Reshaping a minibinder against an Aeromonas DinB-like protein

A tryptophan, with its broad ring system and hydrogen-bonding nitrogen, marked one end of the site on the target, a DinB-like domain-containing protein from Aeromonas. The starting design, a 76-residue minibinder, met this site with two helices. All structures and binding outcomes here were computed, and none was measured.

Target sequence: MPLFTTLLAMPDQFEQLLAQVPADYLDWEPANWAGIPSERFSARGHLCHLLDIETLGYQVRFRRTLEESLPELASLDGYQLAQDNQYRQQDPSVQLARFRAARSETVDWLKALPSPAWQRRARYGGYGEVTLDGLVRLLVSHDLQHLAGMQWLLMRLNADLRLAIPLA

Starting binder: SKFGKSLFFVNKLFAQNKMSLEIHIFLTQAIFYHSFGDDLEKELKKLLKVMAKALGDIGLTDEFNEFKRKTLGIDN

Predicted starting complex, target first:
Amino acid sequence: MPLFTTLLAMPDQFEQLLAQVPADYLDWEPANWAGIPSERFSARGHLCHLLDIETLGYQVRFRRTLEESLPELASLDGYQLAQDNQYRQQDPSVQLARFRAARSETVDWLKALPSPAWQRRARYGGYGEVTLDGLVRLLVSHDLQHLAGMQWLLMRLNADLRLAIPLA
Amino acid sequence: SKFGKSLFFVNKLFAQNKMSLEIHIFLTQAIFYHSFGDDLEKELKKLLKVMAKALGDIGLTDEFNEFKRKTLGIDN
Repeated sequence: MPLFTTLLAMPDQFEQLLAQVPADYLDWEPANWAGIPSERFSARGHLCHLLDIETLGYQVRFRRTLEESLPELASLDGYQLAQDNQYRQQDPSVQLARFRAARSETVDWLKALPSPAWQRRARYGGYGEVTLDGLVRLLVSHDLQHLAGMQWLLMRLNADLRLAIPLA
Repeated sequence: SKFGKSLFFVNKLFAQNKMSLEIHIFLTQAIFYHSFGDDLEKELKKLLKVMAKALGDIGLTDEFNEFKRKTLGIDN
């Protein structure tokens, strides 16, 4: 299944980008976000956010979609989570390991689902009614947004501070 | 905002299984690069031309034109 391979690749892909951030810049943020409204995280922030959205977001959304009839799925306030869960104080190696484990758990659970489960529906904000398959695709979309956001952050860091970022 | 509307539109098509993963990756990156640098507009136009053909070949021309019009402010 192409989506499961994509989902399982995410922790390694994120780690490769995270490894390019100097340790002293894990909490760095640009002075100008260039109109980006919702992905305004430092490198450490992106990592902690991915873990929280996995465990408090998509794992919950998937289970509710299976257990309830057409549930109204909640959005999370990512910036409030960052404050409540003290992102700046989190160890990136520990959080990355937790993200790998959470993602593996998610994919193992999804792989075990019977075929009819994939057509169950939920309502998810502005997306309206989505199937479970659609929600899993939105998890992929969330990964892609944070990978692109992380790449943008790295290029901005290098450009603004003239730091040499080693290529992997 | 233009950024948020672009991401929402791309995500919605992917969630509906109307967009390949490869196209989704390219468009997501293009949206961020549009926010980054001076010459990204030229590269975005080049990408949009390639995507118009690819999406047209699978019957998604109207959806792509709506994406361009509503999200990027481009009329055809």

Each variant was built on the best design so far, called the baseline.

The first combined Phe14 to His, Phe32 to Ala and Gly37 to Ser, and predicted affinity improved greatly, making it the baseline. In the binder's first helix, His14 hydrogen-bonded to target Arg137 but gave up Val140. In the second, Ala32 only grazed the target, where phenylalanine had touched a broad patch including Trp152. The binder's loop residue Ser37 made no lasting contact. The pose also shifted, and no single substitution could be credited.

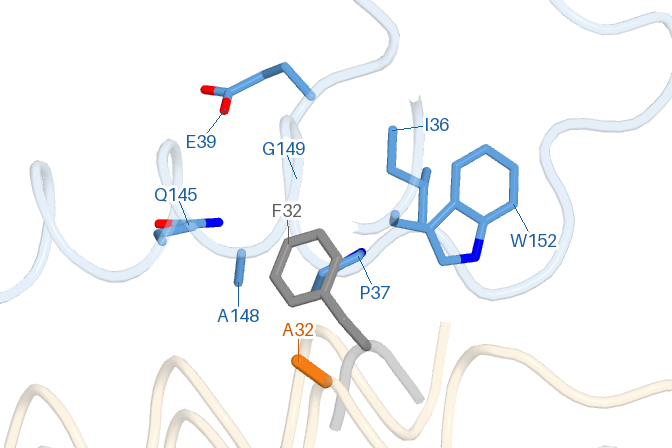
Phe32 to Ala, with the old side chain gray, the new one orange, and target residues including Pro37, Ala148 and Trp152 blue. These views use one predicted model apiece and draw its polar contacts as dashes; the discussion ignores those that don't recur across predictions.

A variant carrying Phe8 to Ala and His14 to Gln was predicted to be a much weaker binder. Ala8 barely reached target Tyr127, where the ring had rested against both Gly126 and Tyr127, and Gln14 lost the hydrogen bond to target Arg137. Either loss could have mattered.

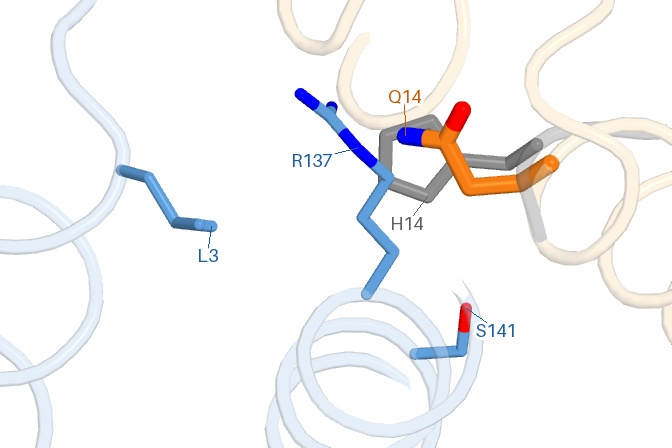
His14 to Gln, with target Leu3, Arg137 and Ser141.

The binder was next altered by Ala15 to Arg, Ala32 to Leu and Phe36 to Met, and its modelled grip loosened sharply. No reliable pose emerged, so the new contacts were unknown. Ala15 had nestled against target Gly134 and Leu138, where a long, charged arginine may have fitted poorly.

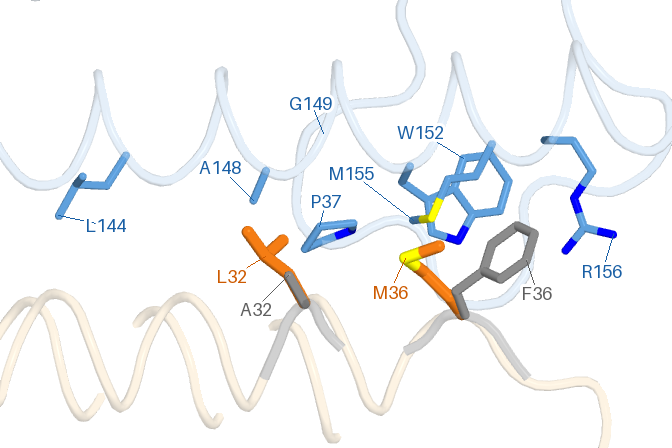
Phe36 to Met and Ala32 to Leu, laid onto the baseline pose near target Ala148, Trp152 and Met155.

When Lys12 to Leu was introduced in the first helix, the predicted complex was weaker. Leucine still lay against target Tyr127 but lacked the amino group to hydrogen-bond with the backbone of Gly126, suggesting that lysine's polar tip was useful.

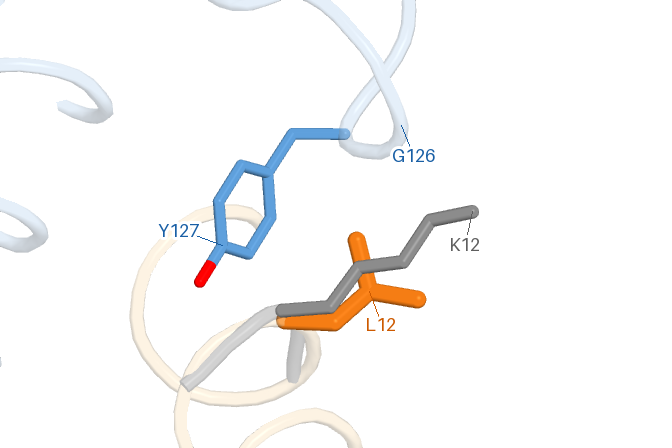
Lys12 to Leu, with target Gly126 and Tyr127.

Together, Phe8 to Ile, Lys12 to Met and Asn17 to Tyr were expected to leave the binder holding far less tightly. The old residues had engaged target Gly126, Tyr127 and Arg137. The binder now adopted a different pose in which none of the three kept a steady contact, perhaps because several anchors had gone at once.

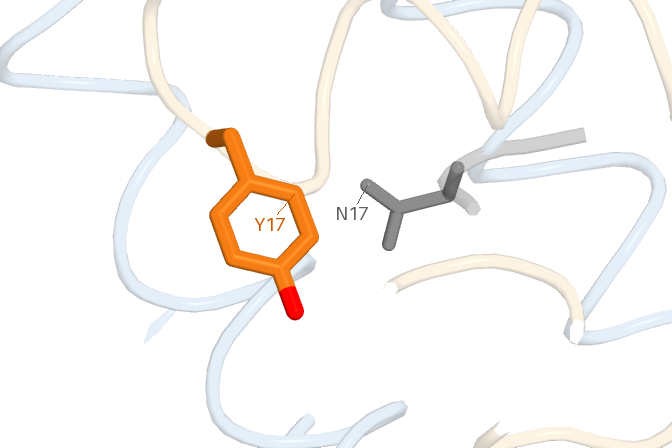
Asn17 to Tyr, with the old binder laid onto the new pose.

With Leu21 to Phe and Ala32 to Val, both in the second helix, computed affinity fell far below the baseline. Phe21 traded target Leu3 for Thr6 and Val140, while Val32 settled against target Pro37 and Ala148. These contacts did not explain the drop.

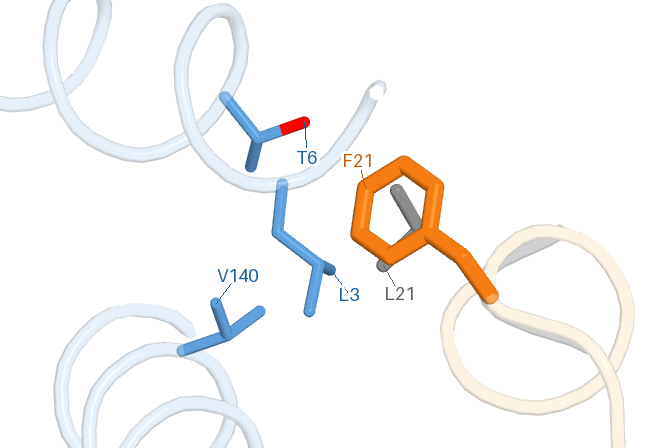
Leu21 to Phe, with target Leu3, Thr6 and Val140.

The variant pairing Phe8 to Val with Ile25 to Glu was modelled as a much weaker binder. It took a different pose, with position 8 off target Gly126 and Tyr127 and position 25 off target Leu144. A charged glutamate was probably a poor partner for that leucine, though the missing ring may also have counted.

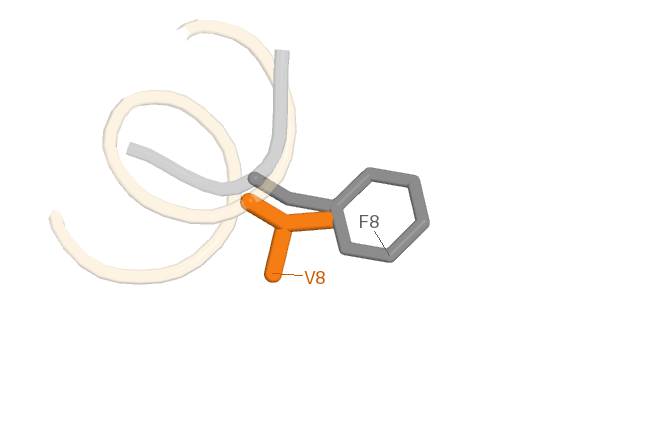
Phe8 to Val, with the old binder laid onto the new pose.

Altering the binder by His14 to Phe and Thr28 to Val tightened its predicted grip, and this became the baseline. The restored Phe14 lost histidine's hydrogen bond but lay against target Arg137 and Val140. In the second helix, Val28 touched target Leu144 as threonine had, with a methyl replacing the hydroxyl. Both plausibly suited their nonpolar neighbours, but neither was tested alone.

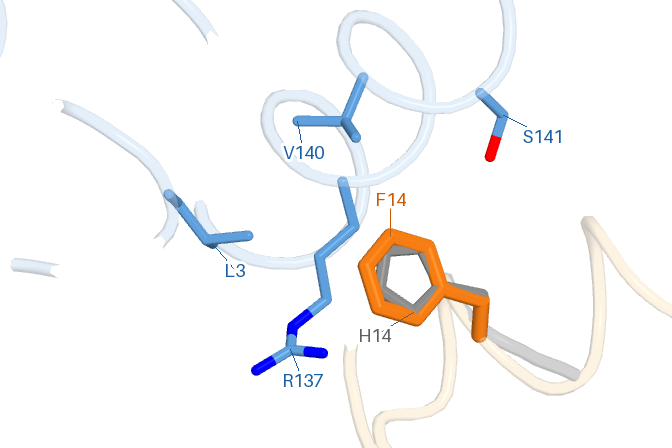
His14 to Phe, with target Leu3, Arg137, Val140 and Ser141.

When Phe8 to Ile was introduced by itself, the computed complex was weaker. Isoleucine lost target Gly126 and only brushed Tyr127. Being hydrophobic was evidently not enough, and the reach and flat face of a ring seemed to matter, in keeping with the earlier alanine and valine variants.

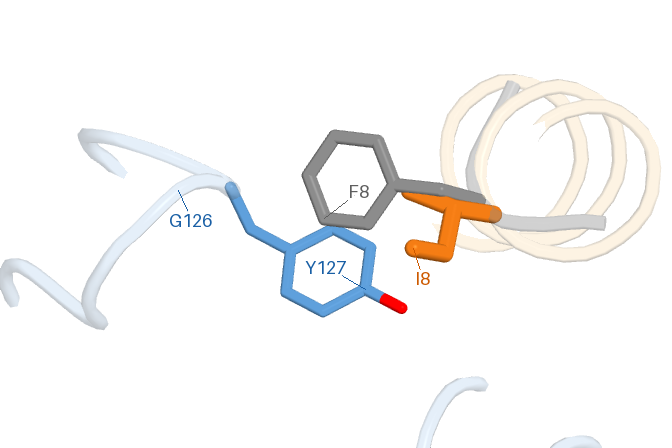
Phe8 to Ile, with target Gly126 and Tyr127.

Ala15 to Phe was predicted to leave the binder far less tightly bound. The ring kept target Gly134 and Leu138 and added Tyr127 and Val130. However, binder Phe8 lost target Gly126, and binder Asn11 and Lys12 came off target Tyr127. The added bulk probably pushed its first-helix neighbours out of place.

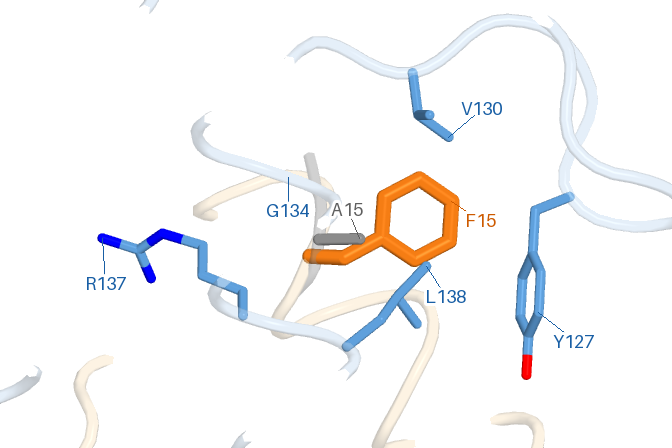
Ala15 to Phe, with target Tyr127, Val130, Gly134 and Leu138.

With Phe36 to Leu, in the loop after the second helix, predicted affinity was about the same, and the baseline stood. Leucine still touched target Trp152 and Met155, and a backbone hydrogen bond replaced the packing against Arg156. A ring appeared unnecessary here.

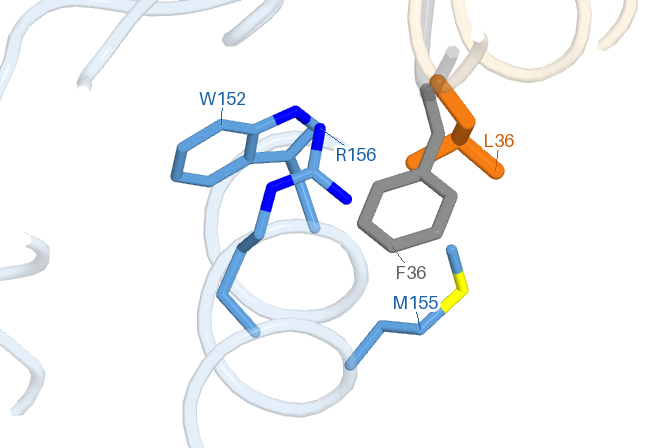
Phe36 to Leu, with target Trp152, Met155 and Arg156.

The Phe36 to Glu variant, built from the same baseline, was computed to be neither clearly stronger nor weaker. Glutamate likewise met target Trp152 and Met155 and made a backbone hydrogen bond to Arg156, so this position seemed to tolerate even a charge.

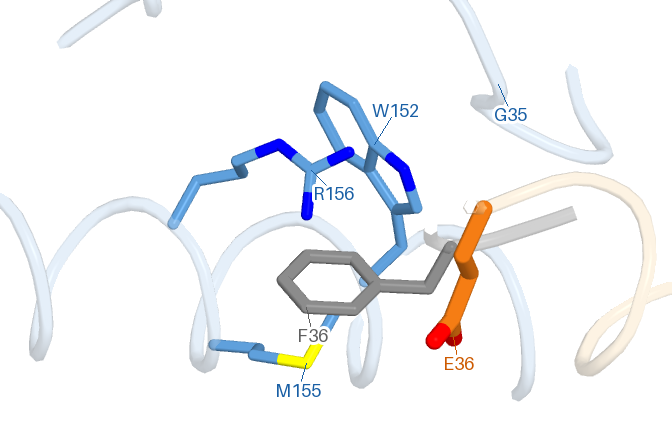
Phe36 to Glu, with target Gly35, Trp152, Met155 and Arg156.

The binder was then altered by Ala32 to Phe, which tightened its modelled grip and gave a new baseline. Alanine had touched only target Pro37, whereas the ring also covered Gln145, Ala148, Gly149 and Trp152. The target's small alanine and glycine probably left room for a ring beside the tryptophan. This reversed part of the first variant, a reminder that a successful combination does not vouch for each of its members.

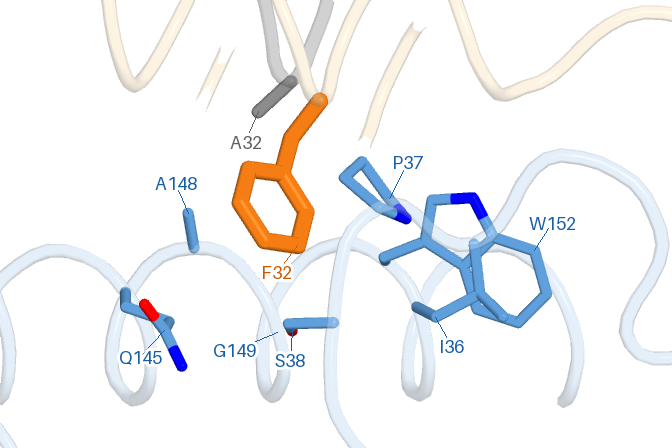
Ala32 to Phe, with target Pro37, Gln145, Ala148, Gly149 and Trp152.

When Ser6 to Pro and Asn17 to Glu were introduced, the predicted complex was little different, and neither was kept. Position 6, in the first helix, had no steady contact either way. In the loop, Glu17 stayed against target Arg137 but lost the hydrogen bond and came near the similarly charged Asp133. New hydrogen bonds from binder Ser1 to the target backbone at Gly35 and Ile36 may have compensated.

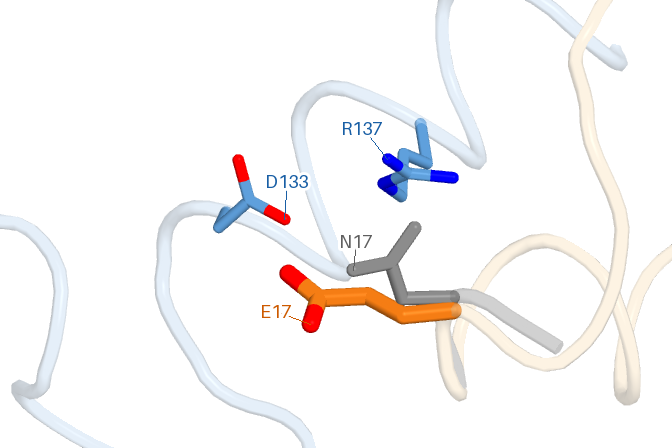
Asn17 to Glu, with target Asp133 and Arg137.

Asn11 to Tyr with Ser35 to Arg was expected to leave the binder holding less tightly. Tyr11 kept target Ser141 and added Tyr127 and a hydrogen bond to Gln145. At the end of the second helix, Arg35 lost the hydrogen bond to target Trp152 and only skimmed the loop from Gly35 to Pro37. Binder Phe3 and Leu7 also lost contacts, so either larger side chain may have disturbed the fit.

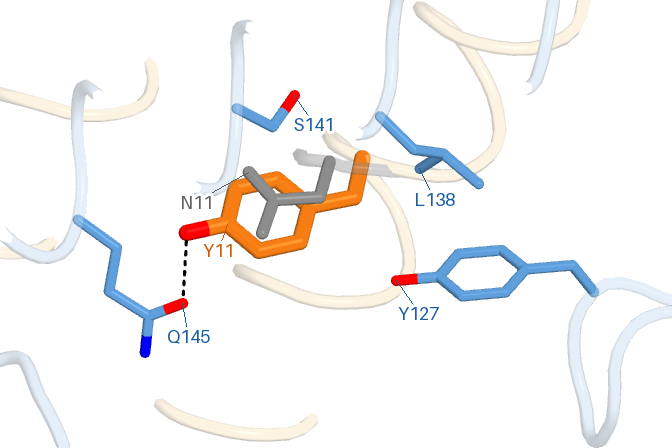
Asn11 to Tyr, with target Tyr127, Leu138, Ser141 and Gln145.

With Ser35 to Ala, predicted affinity was essentially retained, and the baseline stayed. Alanine still sat against target Gly35 and Pro37, with a backbone hydrogen bond to Trp152, so the serine hydroxyl seemed dispensable.

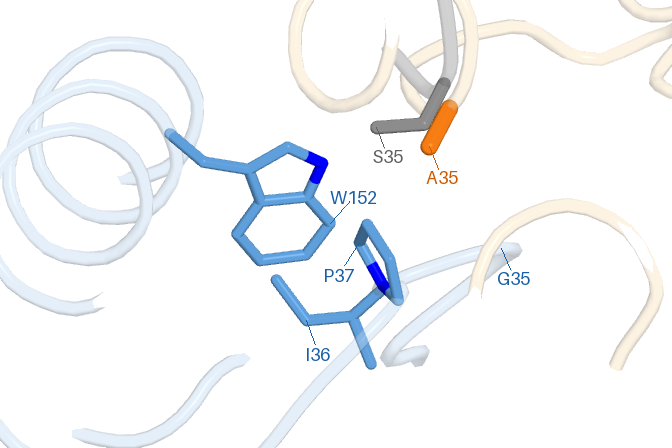
Ser35 to Ala, with target Gly35, Ile36, Pro37 and Trp152.

Phe36 to Leu was built again, now on the baseline carrying Phe32, and was predicted to bind about equally well. Leucine again touched target Trp152 and Met155 and made a backbone hydrogen bond to Arg156, suggesting that the tolerance held with the nearby ring restored. It was not kept.

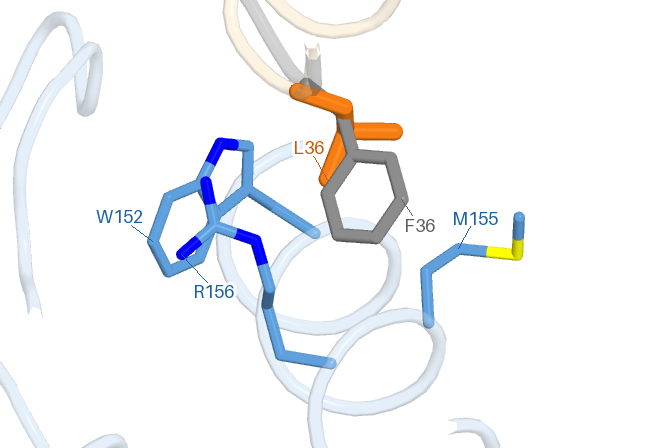
Phe36 to Leu, beside target Trp152, Met155 and Arg156.

The best design overall was the baseline produced by Ala32 to Phe: SKFGKSLFFVNKLFAQNKMSLEIHIFLVQAIFYHSFSDDLEKELKKLLKVMAKALGDIGLTDEFNEFKRKTLGIDN

It was predicted to bind far better than the start, yet differed only by Thr28 to Val and Gly37 to Ser. Neither was tested alone, and Ser37 had no steady target contact, so the contacts did not explain the size of the gain.

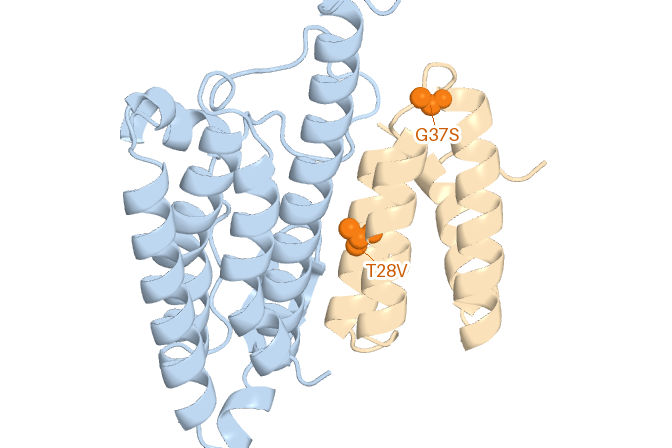
The final complex, with the target pale blue, the binder pale orange, and the side chains from Thr28 to Val and Gly37 to Ser as orange spheres.

Against this target, the predictions favored aromatic rings at binder positions 8 and 32, one against target Gly126 and Tyr127 and the other over target Ala148 and Gly149 beside Trp152. They also favored a lysine at 12 to reach the target backbone and a small residue at 15. With less direct support, they favored nonpolar Phe14 against target Arg137 and Val140, nonpolar Ile25 and Val28 against target Leu144, and a small residue at 35. Binder Asn17 and His24 supplied hydrogen bonds to target Arg137 and Ser141 respectively, while position 36 accepted phenylalanine, leucine or glutamate. The predictions argued against removing the ring at 8, placing leucine at 12 or adding bulk at 15, and more tentatively against a negative charge at 25.